Student: The target is a phage associated protein from Neisseria.

Target sequence: MNISKEQGLLIAYGGRPYIPPREVHKDFFAHIGFNAFKASGVRCELPFPIFRLSDSRKSEYFVSVRELAKAIADKEEKAKSEYRKFRS

Starting minibinder sequence: SEVAEALKFDGPEDEPLVRMLAYLLRRALRRGYMLPEHRETAKTALKKIKTPKSERKIVGLLVNMMLEGTEEEAKAAEAASQ

Backbone model:
Amino acid sequence: MNISKEQGLLIAYGGRPYIPPREVHKDFFAHIGFNAFKASGVRCELPFPIFRLSDSRKSEYFVSVRELAKAIADKEEKAKSEYRKFRS
Amino acid sequence: SEVAEALKFDGPEDEPLVRMLAYLLRRALRRGYMLPEHRETAKTALKKIKTPKSERKIVGLLVNMMLEGTEEEAKAAEAASQ
């Protein structure tokens, strides 16, 4: 039985479709500072956005689990394509 | 949205995946990630795991509950926008 990357990440984050950037940073980007990570995501420099769910300046930022999973899948597919070229 | 088929963990070949999912569920509870409507159900169900067969059954039920609830929560959040 296989599960998708999105399903696995949703389970890991308790079924939350939108999660705090601090948790994504801790799990995947601990090698850079959190403020740099957050700024990069807000400026669309990461392969997934960091965004607010409402237009309020008091609204917290989030990461979509679906977009994170898509970004990981895209990176994996690119790596598999390069691997196949290198091997042949 | 697309209706996903329920996940089933029917045999011992699924045990490594099920063990990992059980770990992730317990981690989500410890971290406070679990949605309020799922939290007590997950705690109670995970305590009932005694055998690999019960683990596959219980983990399957919890995972499917969470994945279905996630779609509803995403729709509600988009509709409310506040």

Tutor: Every structure and outcome we discuss is a computed prediction, and none is an experimental measurement.

Student: Is the binder's L21H mutant expected to keep, gain or lose binding?

Tutor: It is expected to lose some, so the starting design remains our template. L21, in the binder's first helix, rests against target I11, whereas the histidine mutant has no reliable placement. A polar ring is probably a poor partner for that hydrophobic side chain.

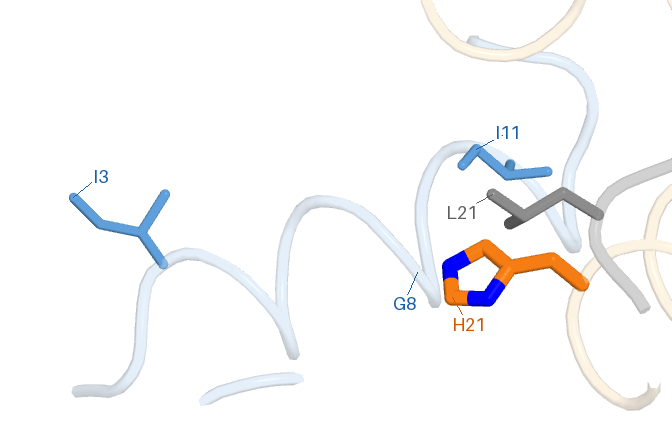
L21H is shown near target I3, G8 and I11, with the old side chain gray, the new one orange and target residues blue. These views use one predicted model apiece and draw its polar contacts as dashes; only those that persist from model to model count as bonds in the text.

Student: Does Y33Q impair binding?

Tutor: Yes, predicted binding is impaired. Y33, in a binder loop, lies against target Y13 and E23, hydrogen bonds to E23, and bonds through its backbone to target R16. Glutamine keeps the Y13 contact and E23 bond but loses the rest. Binder L35 gains contacts with target G14 and G15, apparently too little to compensate.

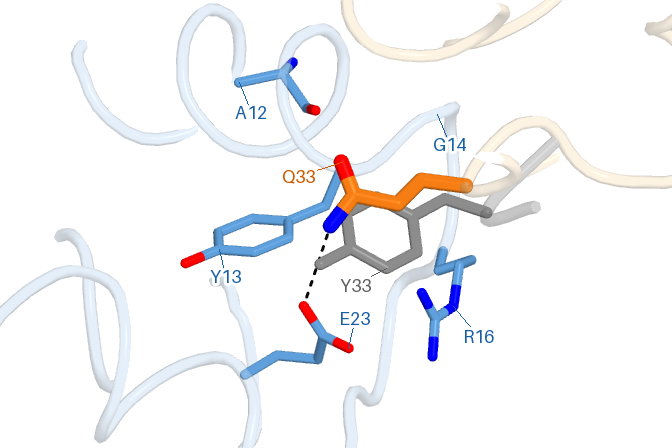
Y33Q is shown with target A12, Y13, G14, R16 and E23.

Student: Is it true, as my colleague thinks, that L21V+L67Q binds more poorly than the template?

Tutor: Yes, far more poorly in the prediction, with no dependable bound arrangement. In the template, L21 meets target I11, while L67 in the third helix meets target Q7 and L10. Shortening one leucine and making the other polar could weaken both patches, but their effects cannot be separated.

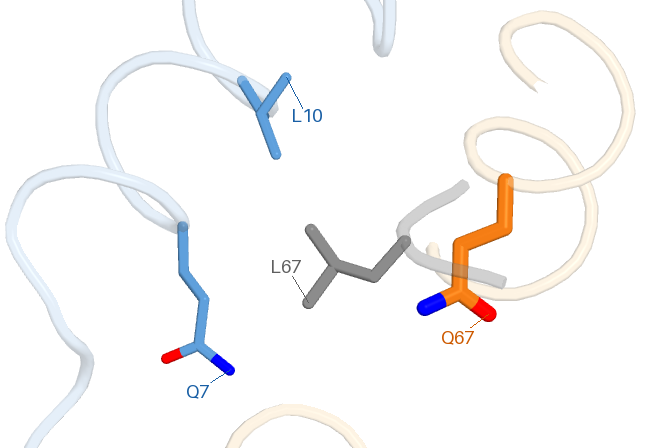
L67Q is overlaid on the template's pose beside target Q7 and L10.

Student: Relative to the template, is L17Y+Y33D a tighter or a looser binder?

Tutor: Much looser, as modelled. L17 in the binder's first helix normally touches target M1 and I3, and tyrosine may be too bulky there. Aspartate at 33 removes an aromatic ring and could repel target E23. Both ideas are inferences, since the mutant's placement is uncertain.

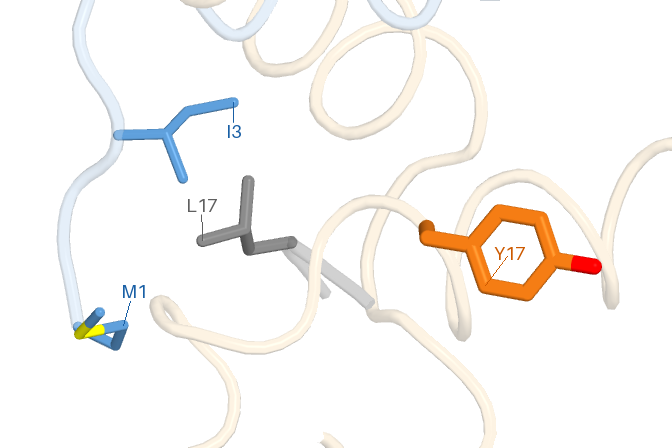
L17Y is overlaid on the template's pose beside target M1 and I3.

Student: Is L17F something I'd regret ordering, binding-wise?

Tutor: Probably; predicted binding gets far worse, and no convincing complex forms. Phenylalanine is hydrophobic like leucine, so this single mutation suggests that shape matters beside target M1 and I3. A broad, rigid ring may not fit where leucine does.

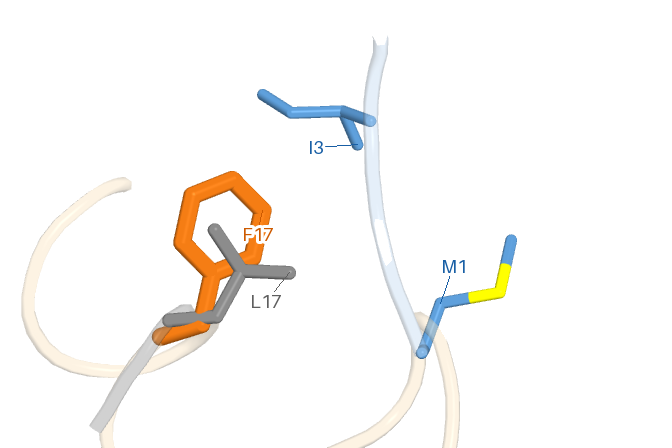
L17F is superimposed on the template's pose near target M1 and I3.

Student: Does A28M+A74G make the association less stable?

Tutor: Yes, it is predicted to be much less stable, with no settled arrangement. Binder A28 grazes target I11, A12 and G14, and binder A74 grazes target P17 and Y18. Light contact need not mean spare room: methionine may crowd the first site, while glycine may loosen the third helix.

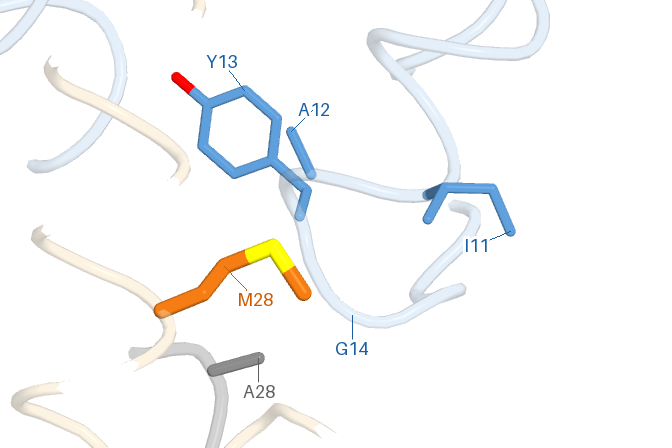
A28M is shown with target I11, A12, Y13 and G14.

Student: Should I expect F9L+L21R to keep, gain or lose binding?

Tutor: Expect a large loss. In the template, loop residue F9 leans on target M1, and L21 covers target I11. The mutant's contacts are unresolved, but burying a charged arginine against isoleucine would plausibly be costly, consistent with L21H. The share owed to F9L is unknown.

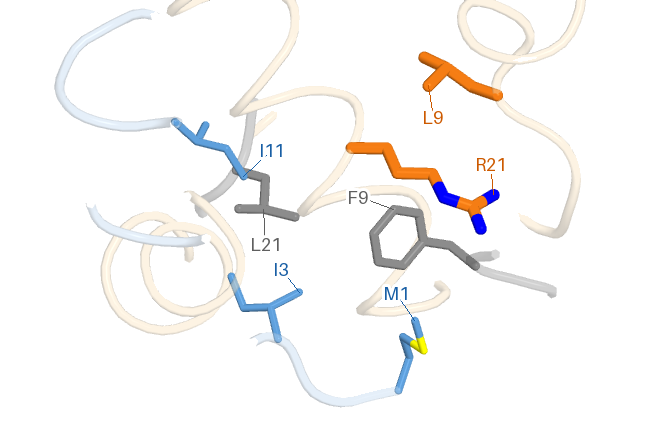
F9L+L21R is overlaid on the template's pose with target M1, I3 and I11.

Student: With G32W+E73F, is binding impaired?

Tutor: Yes, severely, according to the prediction. Binder G32 sits in a loop just brushing target R16, and binder E73 rests on target P17. The mutant cannot be placed reliably. Glycine may permit a turn that tryptophan resists, though the ring at 73 could also interfere.

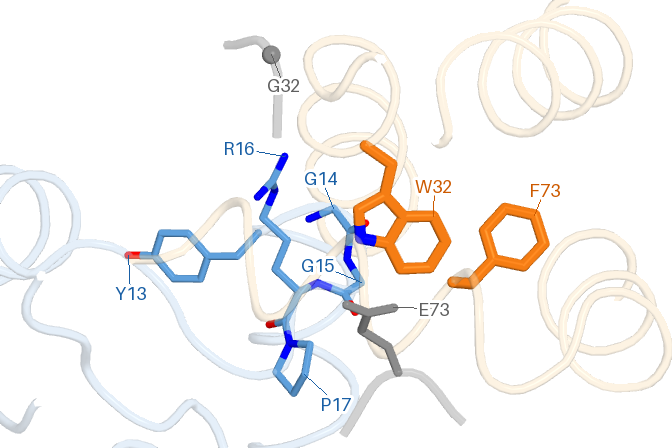
G32W+E73F is overlaid on the template's pose with target Y13, G14, G15, R16 and P17.

Student: My colleague thinks G32I+Q82M binds more poorly than the template. Do you agree?

Tutor: Yes, computed binding is far poorer, with no clear docking position. Q82, at the binder's end, has no lasting target contact, so suspicion falls on replacing the loop glycine near target R16. Branched isoleucine would restrict that backbone, although neither G32 mutation is tested alone.

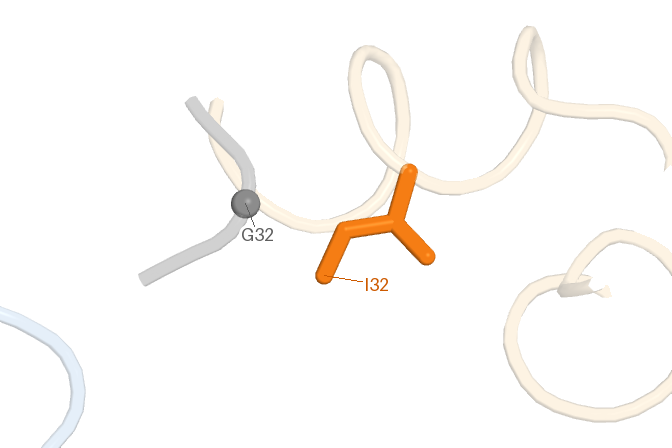
G32I is overlaid on the template's pose, with no target residue close enough to draw.

Student: Is E2L+S81A tighter or looser than the template?

Tutor: Tighter, as predicted, and it becomes the new template. Binder E2 has no lasting contact, but leucine there settles against target E6 and L10. It plausibly adds hydrophobic packing while removing a negative charge near the target's glutamate. Binder A81 only skims target L53, and binder L7 loses its contact with target I3. The contacts point toward L2, but the gain belongs to the pair.

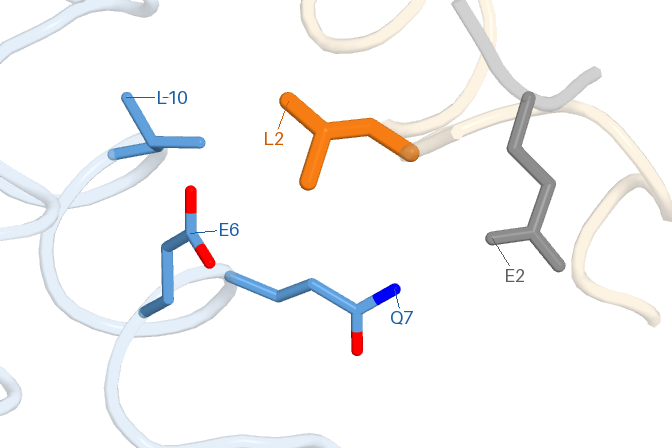
E2L is shown near target E6, Q7 and L10, with the old binder laid onto the new pose.

Student: Would I regret ordering A6E on that template?

Tutor: No, it improves predicted binding and is carried forward. Neither alanine nor glutamate at this binder loop position holds a target contact, but neighbouring L7 regains its contact with target I3. The loop may sit differently; direct contacts do not explain the gain.

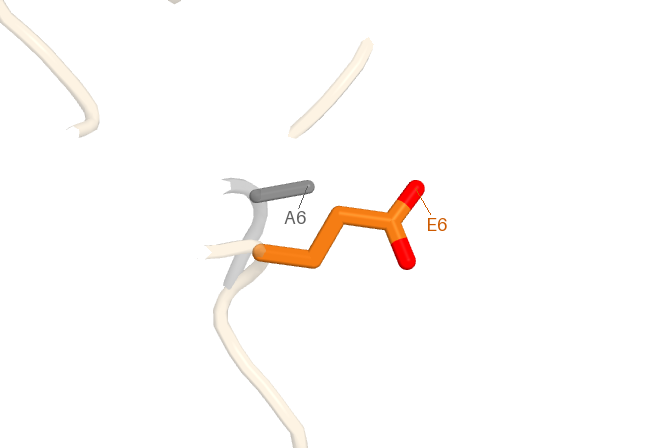
A6E is shown, with no target residue close enough to draw.

Student: Does A28I+L35Q destabilize the association?

Tutor: Yes, the modelled association is far less stable and has no trustworthy geometry. Template L35 lies against target G15 and R16 and makes a backbone-to-backbone hydrogen bond with target G14. Glutamine could retain that bond in principle but may pack less well. Isoleucine at 28, like methionine, may overfill the space by target I11 and A12.

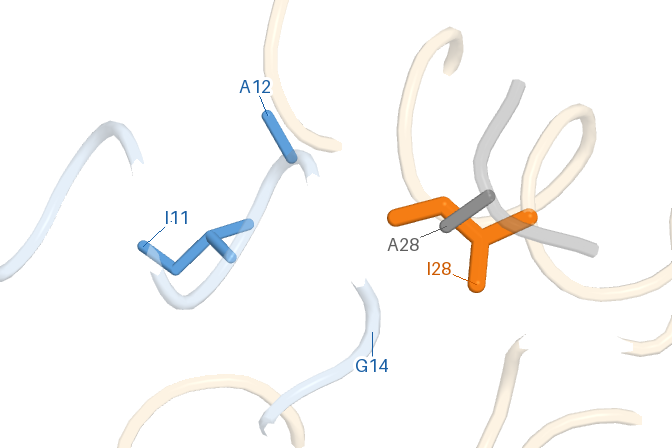
A28I is shown with target I11, A12 and G14.

Student: Is L21A+M34V likely to keep, gain or lose binding?

Tutor: It is predicted to lose a great deal. Alanine is probably too short to cover target I11 as L21 does. Binder M34 only brushes target G14, but valine could alter its loop. No reliable structure is available to distinguish these explanations.

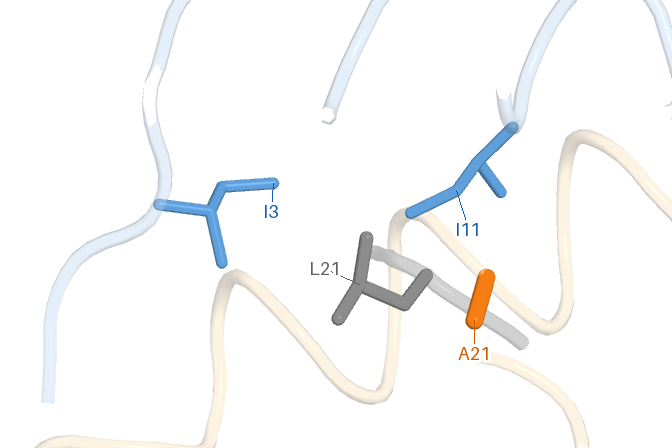
L21A is overlaid on the template's pose beside target I3 and I11.

Student: Does D14M+M66Y impair binding?

Tutor: Yes, computed binding is greatly impaired, leaving the new contacts unknown. Binder D14 hydrogen bonds to the backbone of target M1, a role methionine is poorly suited to fill. Binder M66 fits against target I11 and G14, where a tyrosine ring may be too large.

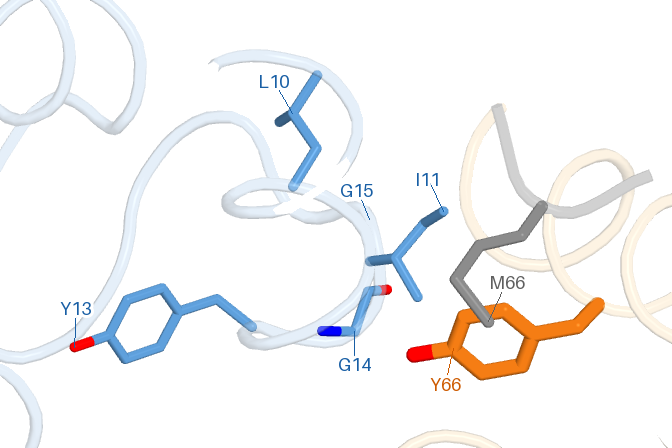
M66Y is shown with target L10, I11, Y13, G14 and G15.

Student: Is L17W+A81M a poorer binder than the template, as my colleague suspects?

Tutor: Yes, it is expected to be far poorer, and its placement is unclear. Tryptophan fits the pattern of aromatic rings faring badly beside target M1 and I3. Binder A81 rests on target L53 in the current template, so methionine might crowd that site too.

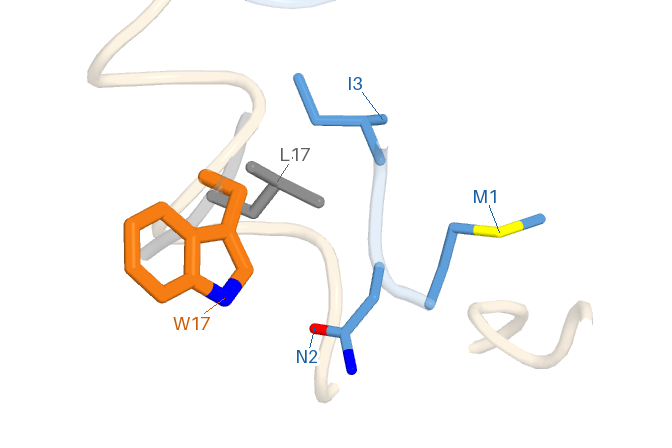
L17W is overlaid on the template's pose beside target M1, N2 and I3.

Student: Does L7A+M66Y bind more tightly or more loosely than the template?

Tutor: Far more loosely, by prediction, with no well-defined complex. Alanine would shorten binder L7's reach toward target M1 and I3, while tyrosine may again crowd target I11 and G14. Both M66Y mutants fare badly, but each also alters another contact, so tyrosine's own cost remains uncertain.

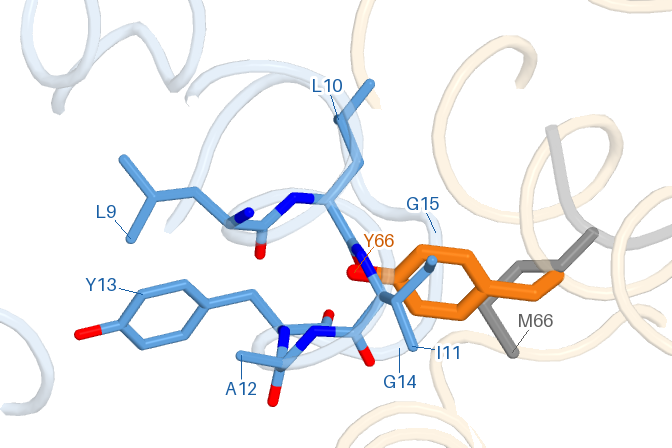
M66Y is overlaid on the template's pose beside target residues L9 through G15.

Student: Binding-wise, would I regret ordering L17M+M34S?

Tutor: Probably; predicted binding gets worse. Binder M17 keeps the contact with target I3 but loses M1. Binder S34 does more than the methionine it replaces, hydrogen bonding to the backbones of target G14 and G15 and touching R16. Binder R31 also escapes a like charge, target K26. However, binder Y33 stops packing against target Y13 and E23. The lost packing seems to outweigh the new bonds.

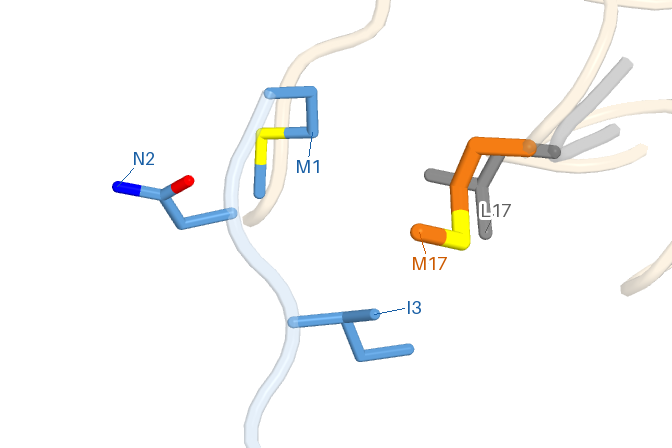
L17M is shown with target M1, N2 and I3.

Student: Does Y33H+M34E make the complex less stable?

Tutor: Yes, far less stable in the prediction, and the new contacts cannot be assigned. Template Y33 spreads across target Y13, R16 and E23, which the smaller histidine may cover poorly. Glutamate at 34 would bring a charge near target G14, where shedding water could be costly.

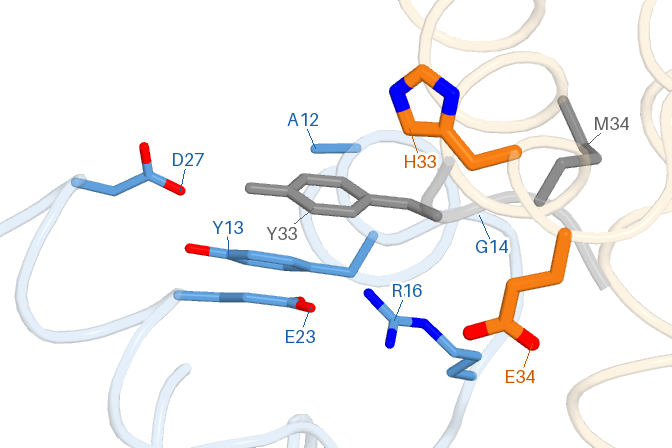
Y33H+M34E is overlaid on the template's pose with target A12, Y13, G14, R16, E23 and D27.

Student: Would you expect M66I+T70A to keep, gain or lose binding?

Tutor: It is expected to gain binding, and it becomes the template. In the binder's third helix, M66 presses on target I11 and G14, whereas I66 only skims these and nearby L10 and G15. Binder A70 keeps threonine's contacts with target L10 and G15 but gives up P17 and a hydrogen bond to the G15 backbone. These losses do not explain the gain. Perhaps more compact side chains let the helix seat better against the target's glycines.

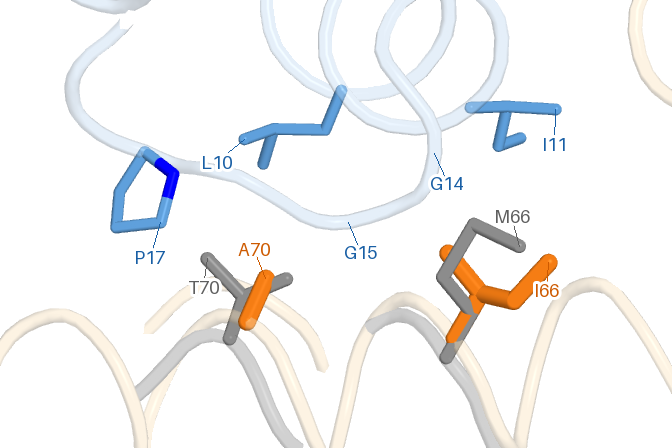
M66I+T70A is shown with target L10, I11, G14, G15 and P17.

Student: Which design is best overall?

Tutor: The one carrying E2L+A6E+M66I+T70A+S81A, whose predicted binding is far better than the starting design's, with a confidently modelled interface.

Its sequence is: SLVAEELKFDGPEDEPLVRMLAYLLRRALRRGYMLPEHRETAKTALKKIKTPKSERKIVGLLVNMILEGAEEEAKAAEAAAQ

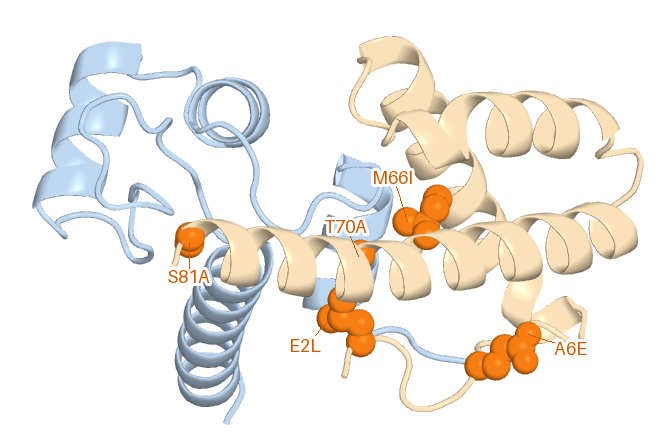
The whole final complex is shown with the target pale blue, the binder pale orange and side chains that differ from the start as orange spheres.

Student: What does this target want from a binder?

Tutor: The predictions favor well-fitted hydrophobic side chains along the target's N-terminal stretch. Binder L7, F9 and L17 gather around target M1 and I3, with binder D14 bonding to the M1 backbone. Binder L21, L25 and V63 cover target I11, binder L24 meets target A12, and binder L2 and L67 flank target L10.

Further along, they favor tyrosine at binder position 33, against target Y13, R16 and E23, and leucine at 35, whose backbone bonds to target G14. Binder R27 and R31 form salt bridges with target D27. The binder's I66 and A70 are favored together, and its alanines at 74, 77 and 81 lie against target P17, Y18 and L53 respectively.

Single mutations argue against phenylalanine at binder position 17, histidine at 21 and glutamine at 33. Paired mutations suggest, less firmly, avoiding other aromatics at 17, short or charged residues at 21, bulk at 28 and 32, and tyrosine at 66. Overall, the predictions appear to reward a close fit more than extra hydrogen bonds.